Q: A phenylalanine on a target helix sits amid a ring of nanobody side chains. What happens when that ring and its surroundings are edited?

The target is a DNA alkylation repair enzyme from Megamonas: MQKNNDILQILFSYQDKNYAQFVQKLLPKNIDRENIKIIGIRLPQLRKITKDLVKNDWQEFLNQNTNEYFEQIMLEGFVIAYAPIDVNAKQKLIQNFLPKINNWSICDSFCASFQLKTKDKDLYLSFIKNYLNSPNEYELRFAIVMLLDYYLTEDFADNTLQLVYNTKDISYSVNMAKAWAFSKYFAFYPDKGLKFLQTKSLSKDVFKMTCQKIRDSHRVSSRYKEALKNL

The starting nanobody is: QVQLVESGGGMVQPGGSLRLSCAASGFSLSRYHMSWVRRAPGKGPEWVSYILYPDGEKLYADSVKGRFTISRDNAKNTLYLQMNSLKPEDTALYYCARFSSSLLDFDYWGQGTQVTVSS

Structure prediction before any mutation:
């Protein structure tokens, strides 16, 4: 418990209570928030703390972390993603961590932290596929967000589109991740993306969300945004 | 290009009022969480107010509750901060900032507008 107390002291030294209120409002309003404690630390500072931890005693941190605060859970995910260990060992840490994810912010920031190397992409893809049929909304969201973060390069993008298309619409959080993946595909491959939207059957909600994300994108030209009106 | 330009700062006596504006271009302001941030001389940033997407829910730091009001005009793509009952401790450079959901952080802010409250 000494390591847990030392990390909590560091976290509270960076507390911004007004930012904590803002983060509280970003979480889904229909979840019981009385049990979610937020210190109020911005992500760049959490990432700096992570870099220090992974150079020192990150395994002791993982063993002792109480996950009492929102930022403790987020920090655990960052440490797992940054840890200098082989992919197979990291996959076991990911498996143990996924059940602790209870909101989109922890899920998405965790996924963004991996910085996958090209040599490891096939092995990670095999691991990610294990979650594409999960009934747990944040396990499924994890899989979709990992795909949209790392597998929209030309060699994977069409497969990624098909994998995400085949996932079930099990919750709002999953549907938003699907729309995000489709809109990002569209931004990178607008002719193929337009054809996908013209020819594939998306649910009403996912289709609407996808089109809105495309309209809001700075990467998509006005020509393609205008083409959306004809769908 | 995304751009945020603050205006409306100036000198005012304690108890006075100012209205700050933040003109946004390159994106639809109504589709993002937005914030007013201030930096007093020699101090770090203080996030004084937020307006949230999509409902327009508003949040305020305890130091400004009841005195400051955040608002937006979607037709003009402009964010406002109405500041009433100003105190010397409100003296700061005031910025507007945009939250990026994909980065989970604030990604753009302007160069700021100075507010000075002194007798």
């Amino acid at each position: 418990m000494q390591k847990n107390n030392d990390i909590l002291q560091i976290l509270f030294s960076y507390q911004d209570k007004n930012y904590a209120q803002f983060v509280q409002k970003l979480l889904p309003k229909n979840i019981d928030r009385e049990n979610i404690k937020i210190i109020g630390i911005r992500l760049p500072q959490l990432r700096k703390i992570t870099k220090d931890l992974v150079k020192n005693d990150w395994q002791e941190f993982l063993n002792q972390n109480t996950n009492e605060y929102f930022e403790q859970i987020m920090l655990e995910g960052f440490v797992i993603a940054y840890a200098p260990i082989d992919v197979n060992a990291k996959q076991k840490l990911i498996q143990n961590f996924l059940p602790k994810i209870n909101n989109w912010s922890i899920c998405d920031s965790f996924c963004a932290s991996f910085q996958l190397k090209t040599k490891d992409k096939d092995l990670y893809l095999s691991f990610i596929k294990n979650y594409l049929n999960s009934p747990n909304e944040y396990e499924l969201r994890f899989a979709i967000v990992m795909l949209l973060d790392y597998y929209l390069t030309e060699d994977f993008a069409d497969n990624t589109l098909q994998l995400v298309y085949n996932t079930k619409d099990i919750s709002y959080s999953v549907n938003m991740a699907k729309a995000w993946a489709f809109s990002k595909y569209f931004a990178f491959y607008p002719d193929k993306g337009l054809k996908f939207l013209q020819t594939k059957s998306l649910s009403k909600d996912v289709f609407k969300m996808t089109c809105q994300k495309i309209r809001d994108s700075h990467r998509v030209s006005s020509r393609y945004k205008e083409a959306l009106k004809n769908l | 290009q995304v751009q945020l330009v603050e205006s409306g700062g100036g000198m005012v006596q304690p108890g006075g009022s100012l209205r700050l504006s933040c003109a946004a271009s390159g994106f639809s302001l109504s589709r993002y969480h937005m914030s007013w941030v201030r930096r007093a001389p020699g101090k770090g940033p203080e996030w004084v107010s937020y307006i949230l997407y999509p409902d327009g829910e508003k949040l305020y730091a305890d130091s400004v509750k009841g005195r400051f009001t955040i608002s937006r005009d979607n037709a003009k793509n402009t964010l406002y901060l109405q500041m009433n009952s100003l105190k010397p401790e409100d003296t700061a450079l005031y910025y507007c900032a945009r939250f990026s959901s994909s980065l989970l952080d604030f990604d753009y802010w302007g160069q700021g507008t100075q507010v000075t409250v002194s007798s």

A: That residue is target Phe22, numbering each chain sequentially rather than by an antibody scheme. All structures and binding effects here are computed, not measured. Each candidate edits the reference, the best binder so far, and is compared with it.

Q: Binder Phe99 and Phe106, in CDR3, both touch target Phe22, and Phe99 also meets target Leu26. What about phenylalanine 99 to valine with phenylalanine 106 to tyrosine?

A: Predicted affinity is far lower, and no reliable pose emerges. Lost bulk or the added hydroxyl could be responsible.

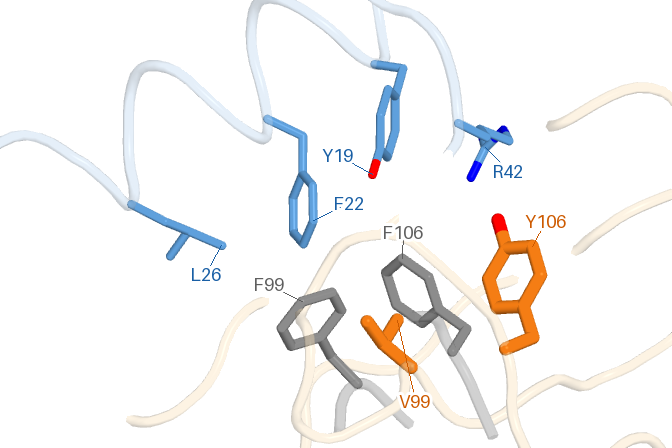
Phenylalanine 99 to valine and phenylalanine 106 to tyrosine, with old side chains gray, new ones orange, and target Tyr19, Phe22, Leu26 and Arg42 blue. In every panel, a dashed line is a polar contact in that particular model; the text goes by what most predictions agree on, which may be fewer bonds.

Q: And glycine 26 to tyrosine in CDR1, with tyrosine 50 to phenylalanine in CDR2?

A: Gly26 grazes target His218, while Tyr50 rests on target Asn18 and Phe22. This candidate comes out far behind in the prediction, its placement uncertain. The hydroxyl may matter, or the glycine's flexibility.

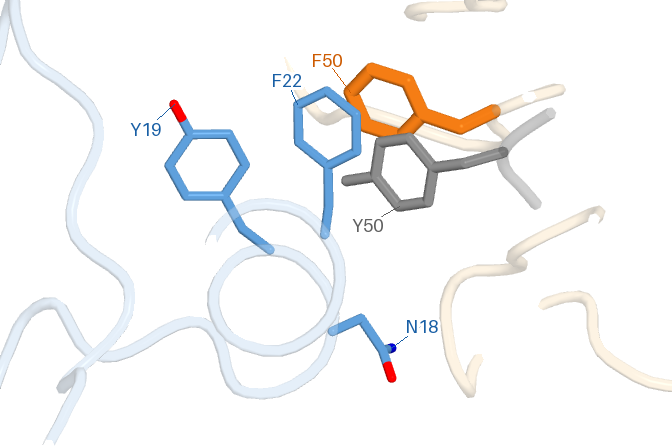
Tyrosine 50 to phenylalanine, beside target Asn18, Tyr19 and Phe22.

Q: What of serine 100 to aspartate and serine 101 to isoleucine, in CDR3?

A: Ser100 has no lasting contact, and Ser101 only brushes target Trp104. The predicted effect is positive, making this the reference. Ile101 lies against target Leu26 and Trp104 while Asp100 finds no steady partner, so hydrophobic packing is a plausible reason, though neither edit is tested alone.

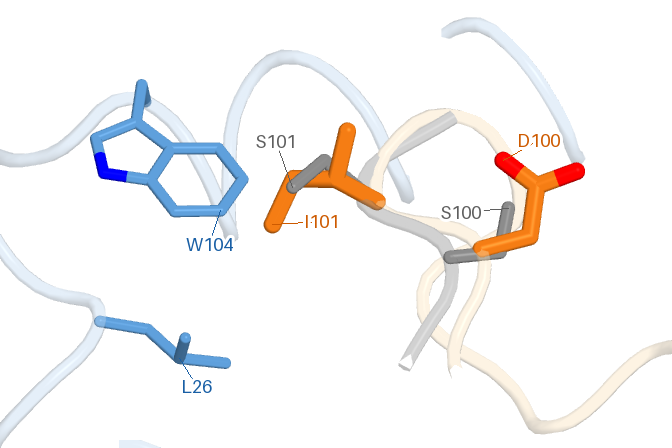
Serine 100 to aspartate and serine 101 to isoleucine, with target Leu26 and Trp104.

Q: Isoleucine 101 to alanine, with leucine 103 to phenylalanine?

A: Ile101 has those two contacts, and Leu103 skims target Leu43. Predicted affinity is lower. Ala101 hardly reaches target Trp104, and Phe103 still only skims, apparently leaving the lost packing unreplaced.

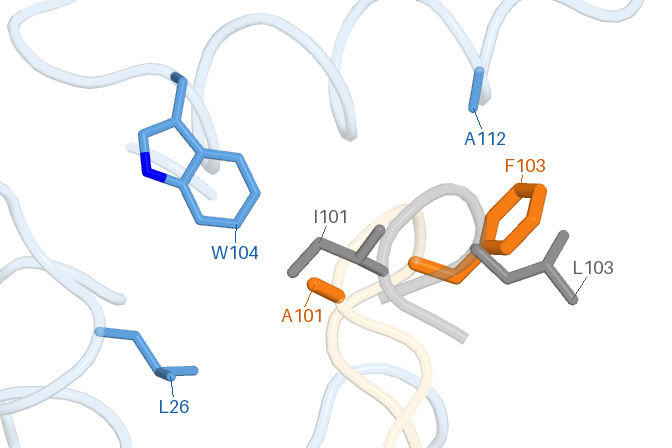
Isoleucine 101 to alanine and leucine 103 to phenylalanine, with target Leu26, Trp104 and Ala112.

Q: How about tyrosine 50 to leucine and leucine 59 to lysine?

A: Both original residues touch target Phe22, and Leu59 also meets target Gln21. The predicted effect is strongly negative, with no dependable pose. Losing a ring and adding a charge may spoil the cover over Phe22.

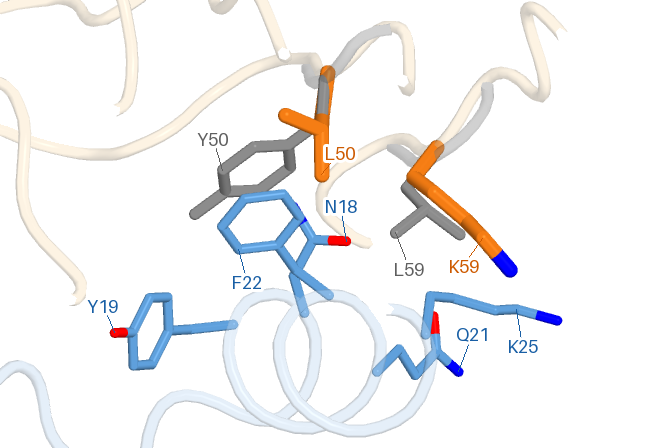
Tyrosine 50 to leucine and leucine 59 to lysine, laid onto the reference pose by target Asn18, Gln21 and Phe22.

Q: Staying in CDR2, leucine 52 to phenylalanine and glutamate 57 to leucine?

A: Leu52 contacts target Phe22 and Lys25, and Glu57 forms a salt bridge with that lysine. The pair comes out behind in the prediction. Phe52 additionally reaches target Leu26 and Leu57 still touches Lys25, but the lost charge pairing probably outweighs the extra packing.

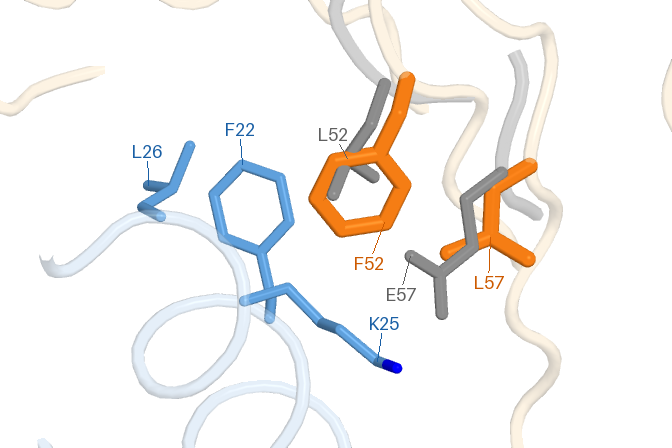
Leucine 52 to phenylalanine and glutamate 57 to leucine, with target Phe22, Lys25 and Leu26.

Q: What follows from phenylalanine 99 to methionine and serine 102 to tyrosine?

A: Phe99 sits on target Phe22 and Leu26, and Ser102 lightly touches target Trp180. Predicted affinity is much lower, and the binding geometry is unresolved. Tyrosine might crowd its surroundings, or flexible methionine might pack less well.

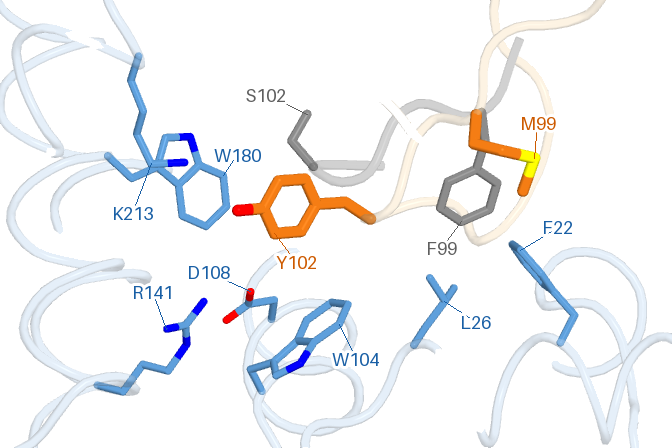
Phenylalanine 99 to methionine and serine 102 to tyrosine, with target Phe22, Leu26, Trp104 and Trp180.

Q: Tyrosine 50 to proline, plus glutamate 57 to tyrosine?

A: Tyr50 lies on target Asn18 and Phe22, and Glu57 pairs with target Lys25. The prediction puts this far behind, without a trustworthy pose. Proline may distort the strand, and tyrosine cannot form the salt bridge.

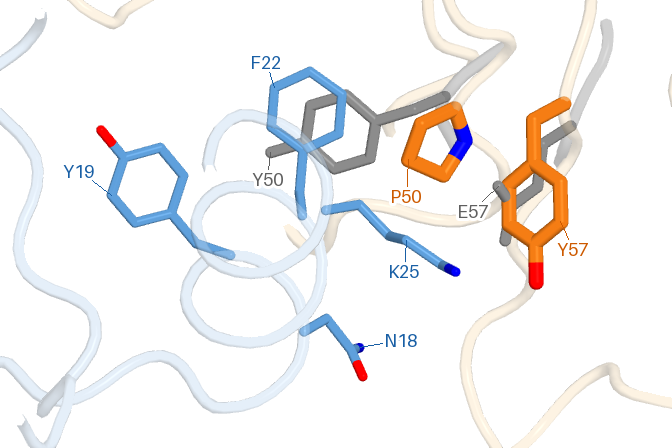
Tyrosine 50 to proline and glutamate 57 to tyrosine, with target Asn18, Phe22 and Lys25.

Q: And isoleucine 101 to alanine with aspartate 105 to arginine?

A: Ile101 spans target Leu26 and Trp104, while Asp105 meets target Pro44. The predicted effect is negative. Ala101 just grazes Trp104 and Arg105 holds no steady contact, suggesting a cost from lost packing.

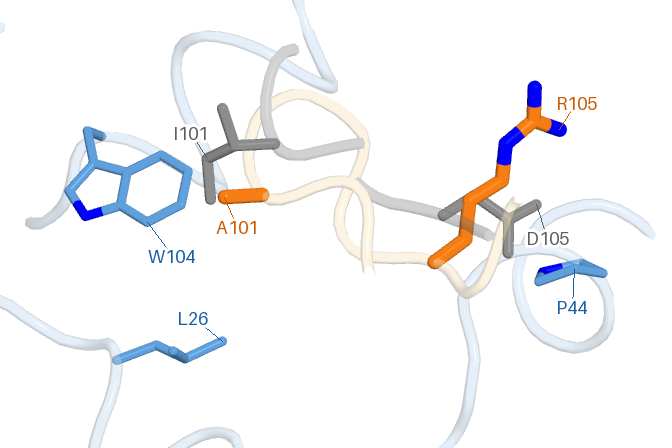
Isoleucine 101 to alanine and aspartate 105 to arginine, with target Leu26, Pro44 and Trp104.

Q: What about leucine 52 to tryptophan and phenylalanine 99 to tryptophan?

A: Both existing side chains press against target Phe22. Predicted affinity is far lower, and the nanobody cannot be placed with confidence. Two indole rings may be too bulky here.

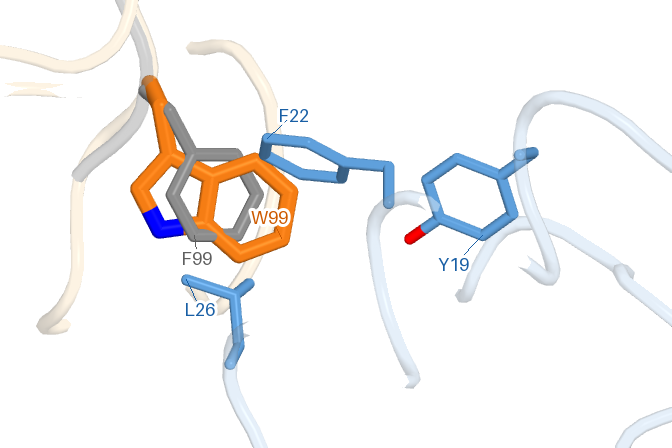
Phenylalanine 99 to tryptophan, near target Tyr19, Phe22 and Leu26.

Q: Arginine 31 to glutamate in CDR1, with isoleucine 101 to serine?

A: Arg31 makes a salt bridge with target Asp216, and Ile101 covers target Leu26 and Trp104. The predicted effect is large and negative, leaving the pose in doubt. Glutamate likely repels Asp216, while serine offers little hydrophobic surface.

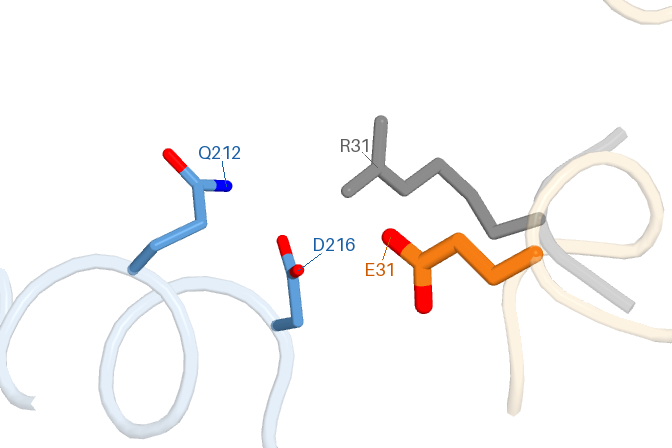
Arginine 31 to glutamate, near target Gln212 and Asp216.

Q: Suppose arginine 31 to glutamate comes with leucine 104 to glycine instead?

A: Arg31 has the same bridge, and binder Leu104 nestles among target Leu43, Trp104, Ser105 and Ser109. This comes out far behind in the prediction, with no convincing pose. Besides the charge reversal, glycine presumably empties that pocket and loosens CDR3.

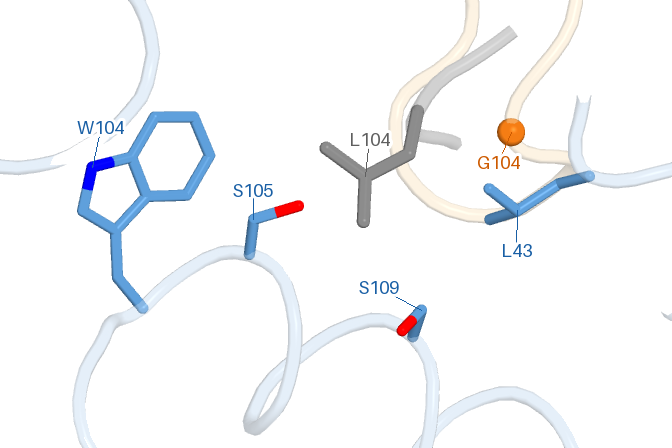
Leucine 104 to glycine, among target Leu43, Trp104, Ser105 and Ser109.

Q: How do histidine 33 to methionine and phenylalanine 99 to tyrosine fare?

A: His33, in CDR1, shares target Phe22 and Leu26 with Phe99. Predicted affinity is much lower, and no clear arrangement emerges. Losing histidine's ring or burying a hydroxyl could disturb this cluster.

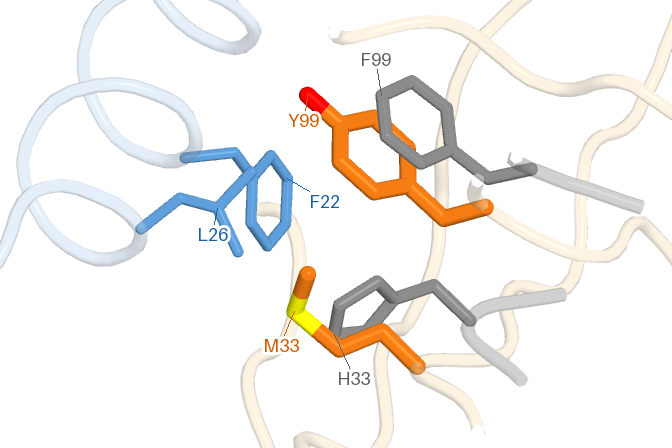
Histidine 33 to methionine and phenylalanine 99 to tyrosine, with target Phe22 and Leu26.

Q: Leucine 52 to isoleucine, with phenylalanine 99 to valine?

A: Leu52 touches target Phe22 and Lys25, and Phe99 touches target Phe22 and Leu26. Predicted affinity is about unchanged, and the reference stays. Val99 keeps both partners, Ile52 disengages, and the pose shifts. Binder Glu46 and Trp47, in the framework, gain packing on the Phe22 helix, while binder His33, Trp47 and Glu57 lose it on target Phe22, Arg42 and Lys25 respectively. These changes may cancel, and position 99 evidently can do without a ring in this setting.

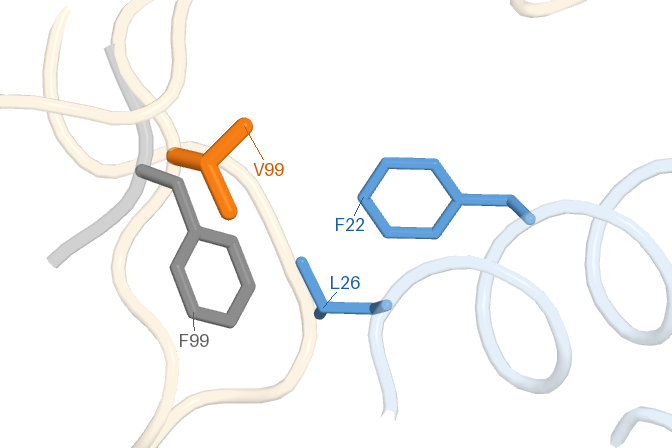
Phenylalanine 99 to valine by target Phe22 and Leu26, with the old binder laid onto the new pose.

Q: What of leucine 103 to methionine and leucine 104 to isoleucine?

A: Leu103 skims target Leu43, and Leu104 occupies the pocket beside target Trp104. Predicted affinity is far higher, and this becomes the reference. Both new residues keep the old partners, so their own contacts don't explain the gain. Elsewhere, binder Asp105 gains a salt bridge to target Arg42 and binder Tyr50 reaches target Tyr19, perhaps because CDR3 settles differently.

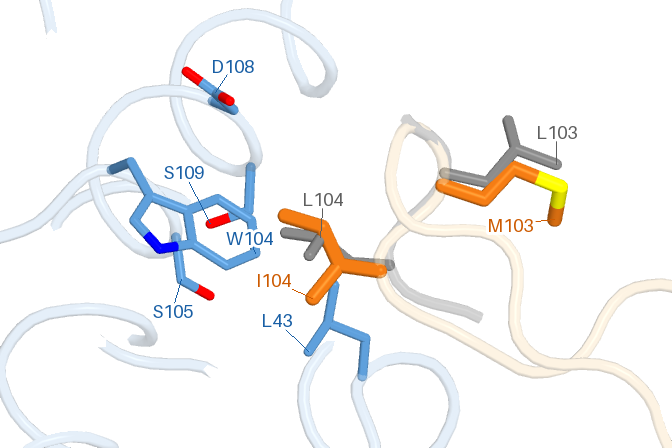
Leucine 103 to methionine and leucine 104 to isoleucine, with target Leu43, Trp104, Ser105 and Ser109.

Q: Phenylalanine 99 to tyrosine, with aspartate 105 to valine?

A: Phe99 rests on target Phe22 and Leu26, and Asp105 engages target Arg42 and Pro44. The predicted effect is strongly negative. Tyr99 keeps its partners, but Val105 loses both. Binder Tyr50 gains a hydrogen bond to Arg42, probably a poor substitute for the salt bridge, though Tyr99's hydroxyl may also cost something.

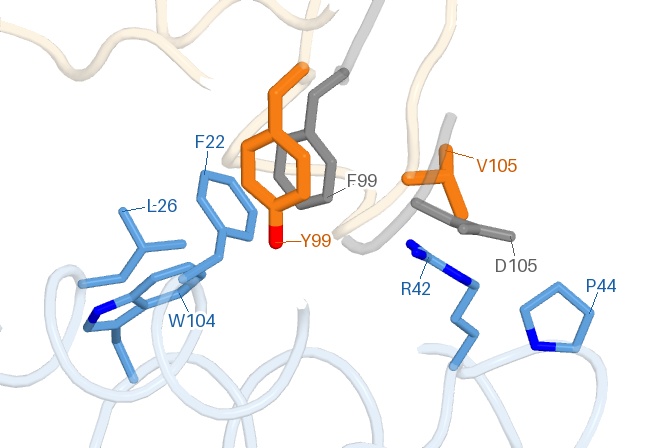
Phenylalanine 99 to tyrosine and aspartate 105 to valine, with target Phe22, Leu26, Arg42 and Pro44.

Q: And glutamate 57 to aspartate with leucine 59 to glutamate?

A: Glu57 bridges to target Lys25, and Leu59 covers target Gln21 and Phe22. In the prediction this falls far behind. The shorter Asp57 scarcely reaches Lys25, while Glu59 takes over the bridge but leaves Phe22. Moving the charge seems to sacrifice useful hydrophobic contact.

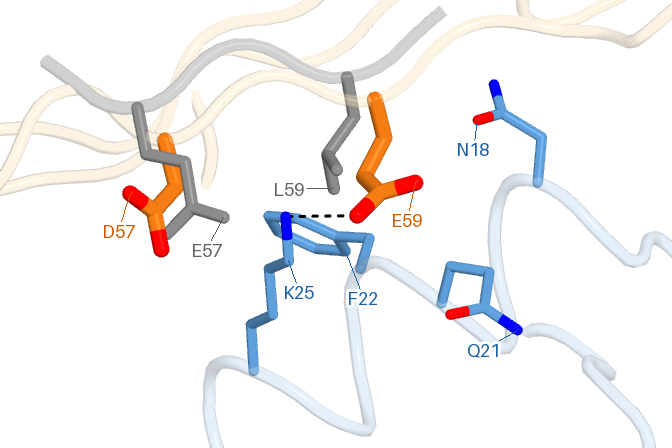
Glutamate 57 to aspartate and leucine 59 to glutamate, with target Gln21, Phe22 and Lys25.

Q: Which design is best overall?

A: The one carrying serine 100 to aspartate, serine 101 to isoleucine, leucine 103 to methionine and leucine 104 to isoleucine. Its predicted affinity is far higher than the starting nanobody's, and its interface is modelled with confidence.

Its sequence is: QVQLVESGGGMVQPGGSLRLSCAASGFSLSRYHMSWVRRAPGKGPEWVSYILYPDGEKLYADSVKGRFTISRDNAKNTLYLQMNSLKPEDTALYYCARFDISMIDFDYWGQGTQVTVSS

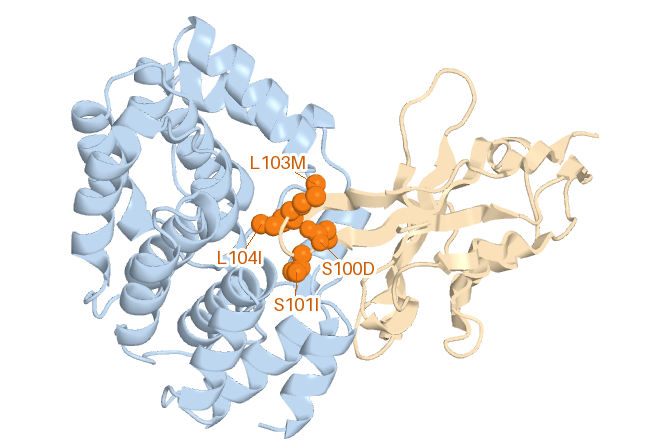
The whole final complex, with the target pale blue, the binder pale orange and side chains that differ from the start as orange spheres.

Q: What does this target want from a binder?

A: The predictions favor enclosing target Phe22 with the rings and aliphatic side chains of binder His33, Tyr50, Leu52, Leu59 and Phe99. In CDR3 they favor branched hydrophobic residues against target Trp104, namely Ile101 and Ile104, accompanied by Asp100 and Met103. They also favor complementary charges: binder Arg31 for target Asp216, binder Glu57 for target Lys25, and binder Asp105 for target Arg42.

They disfavor breaking those charge pairs, shrinking binder positions 101 or 104, and adding bulk or charge around target Phe22. Because the edits all come in pairs, each single-position preference remains an inference.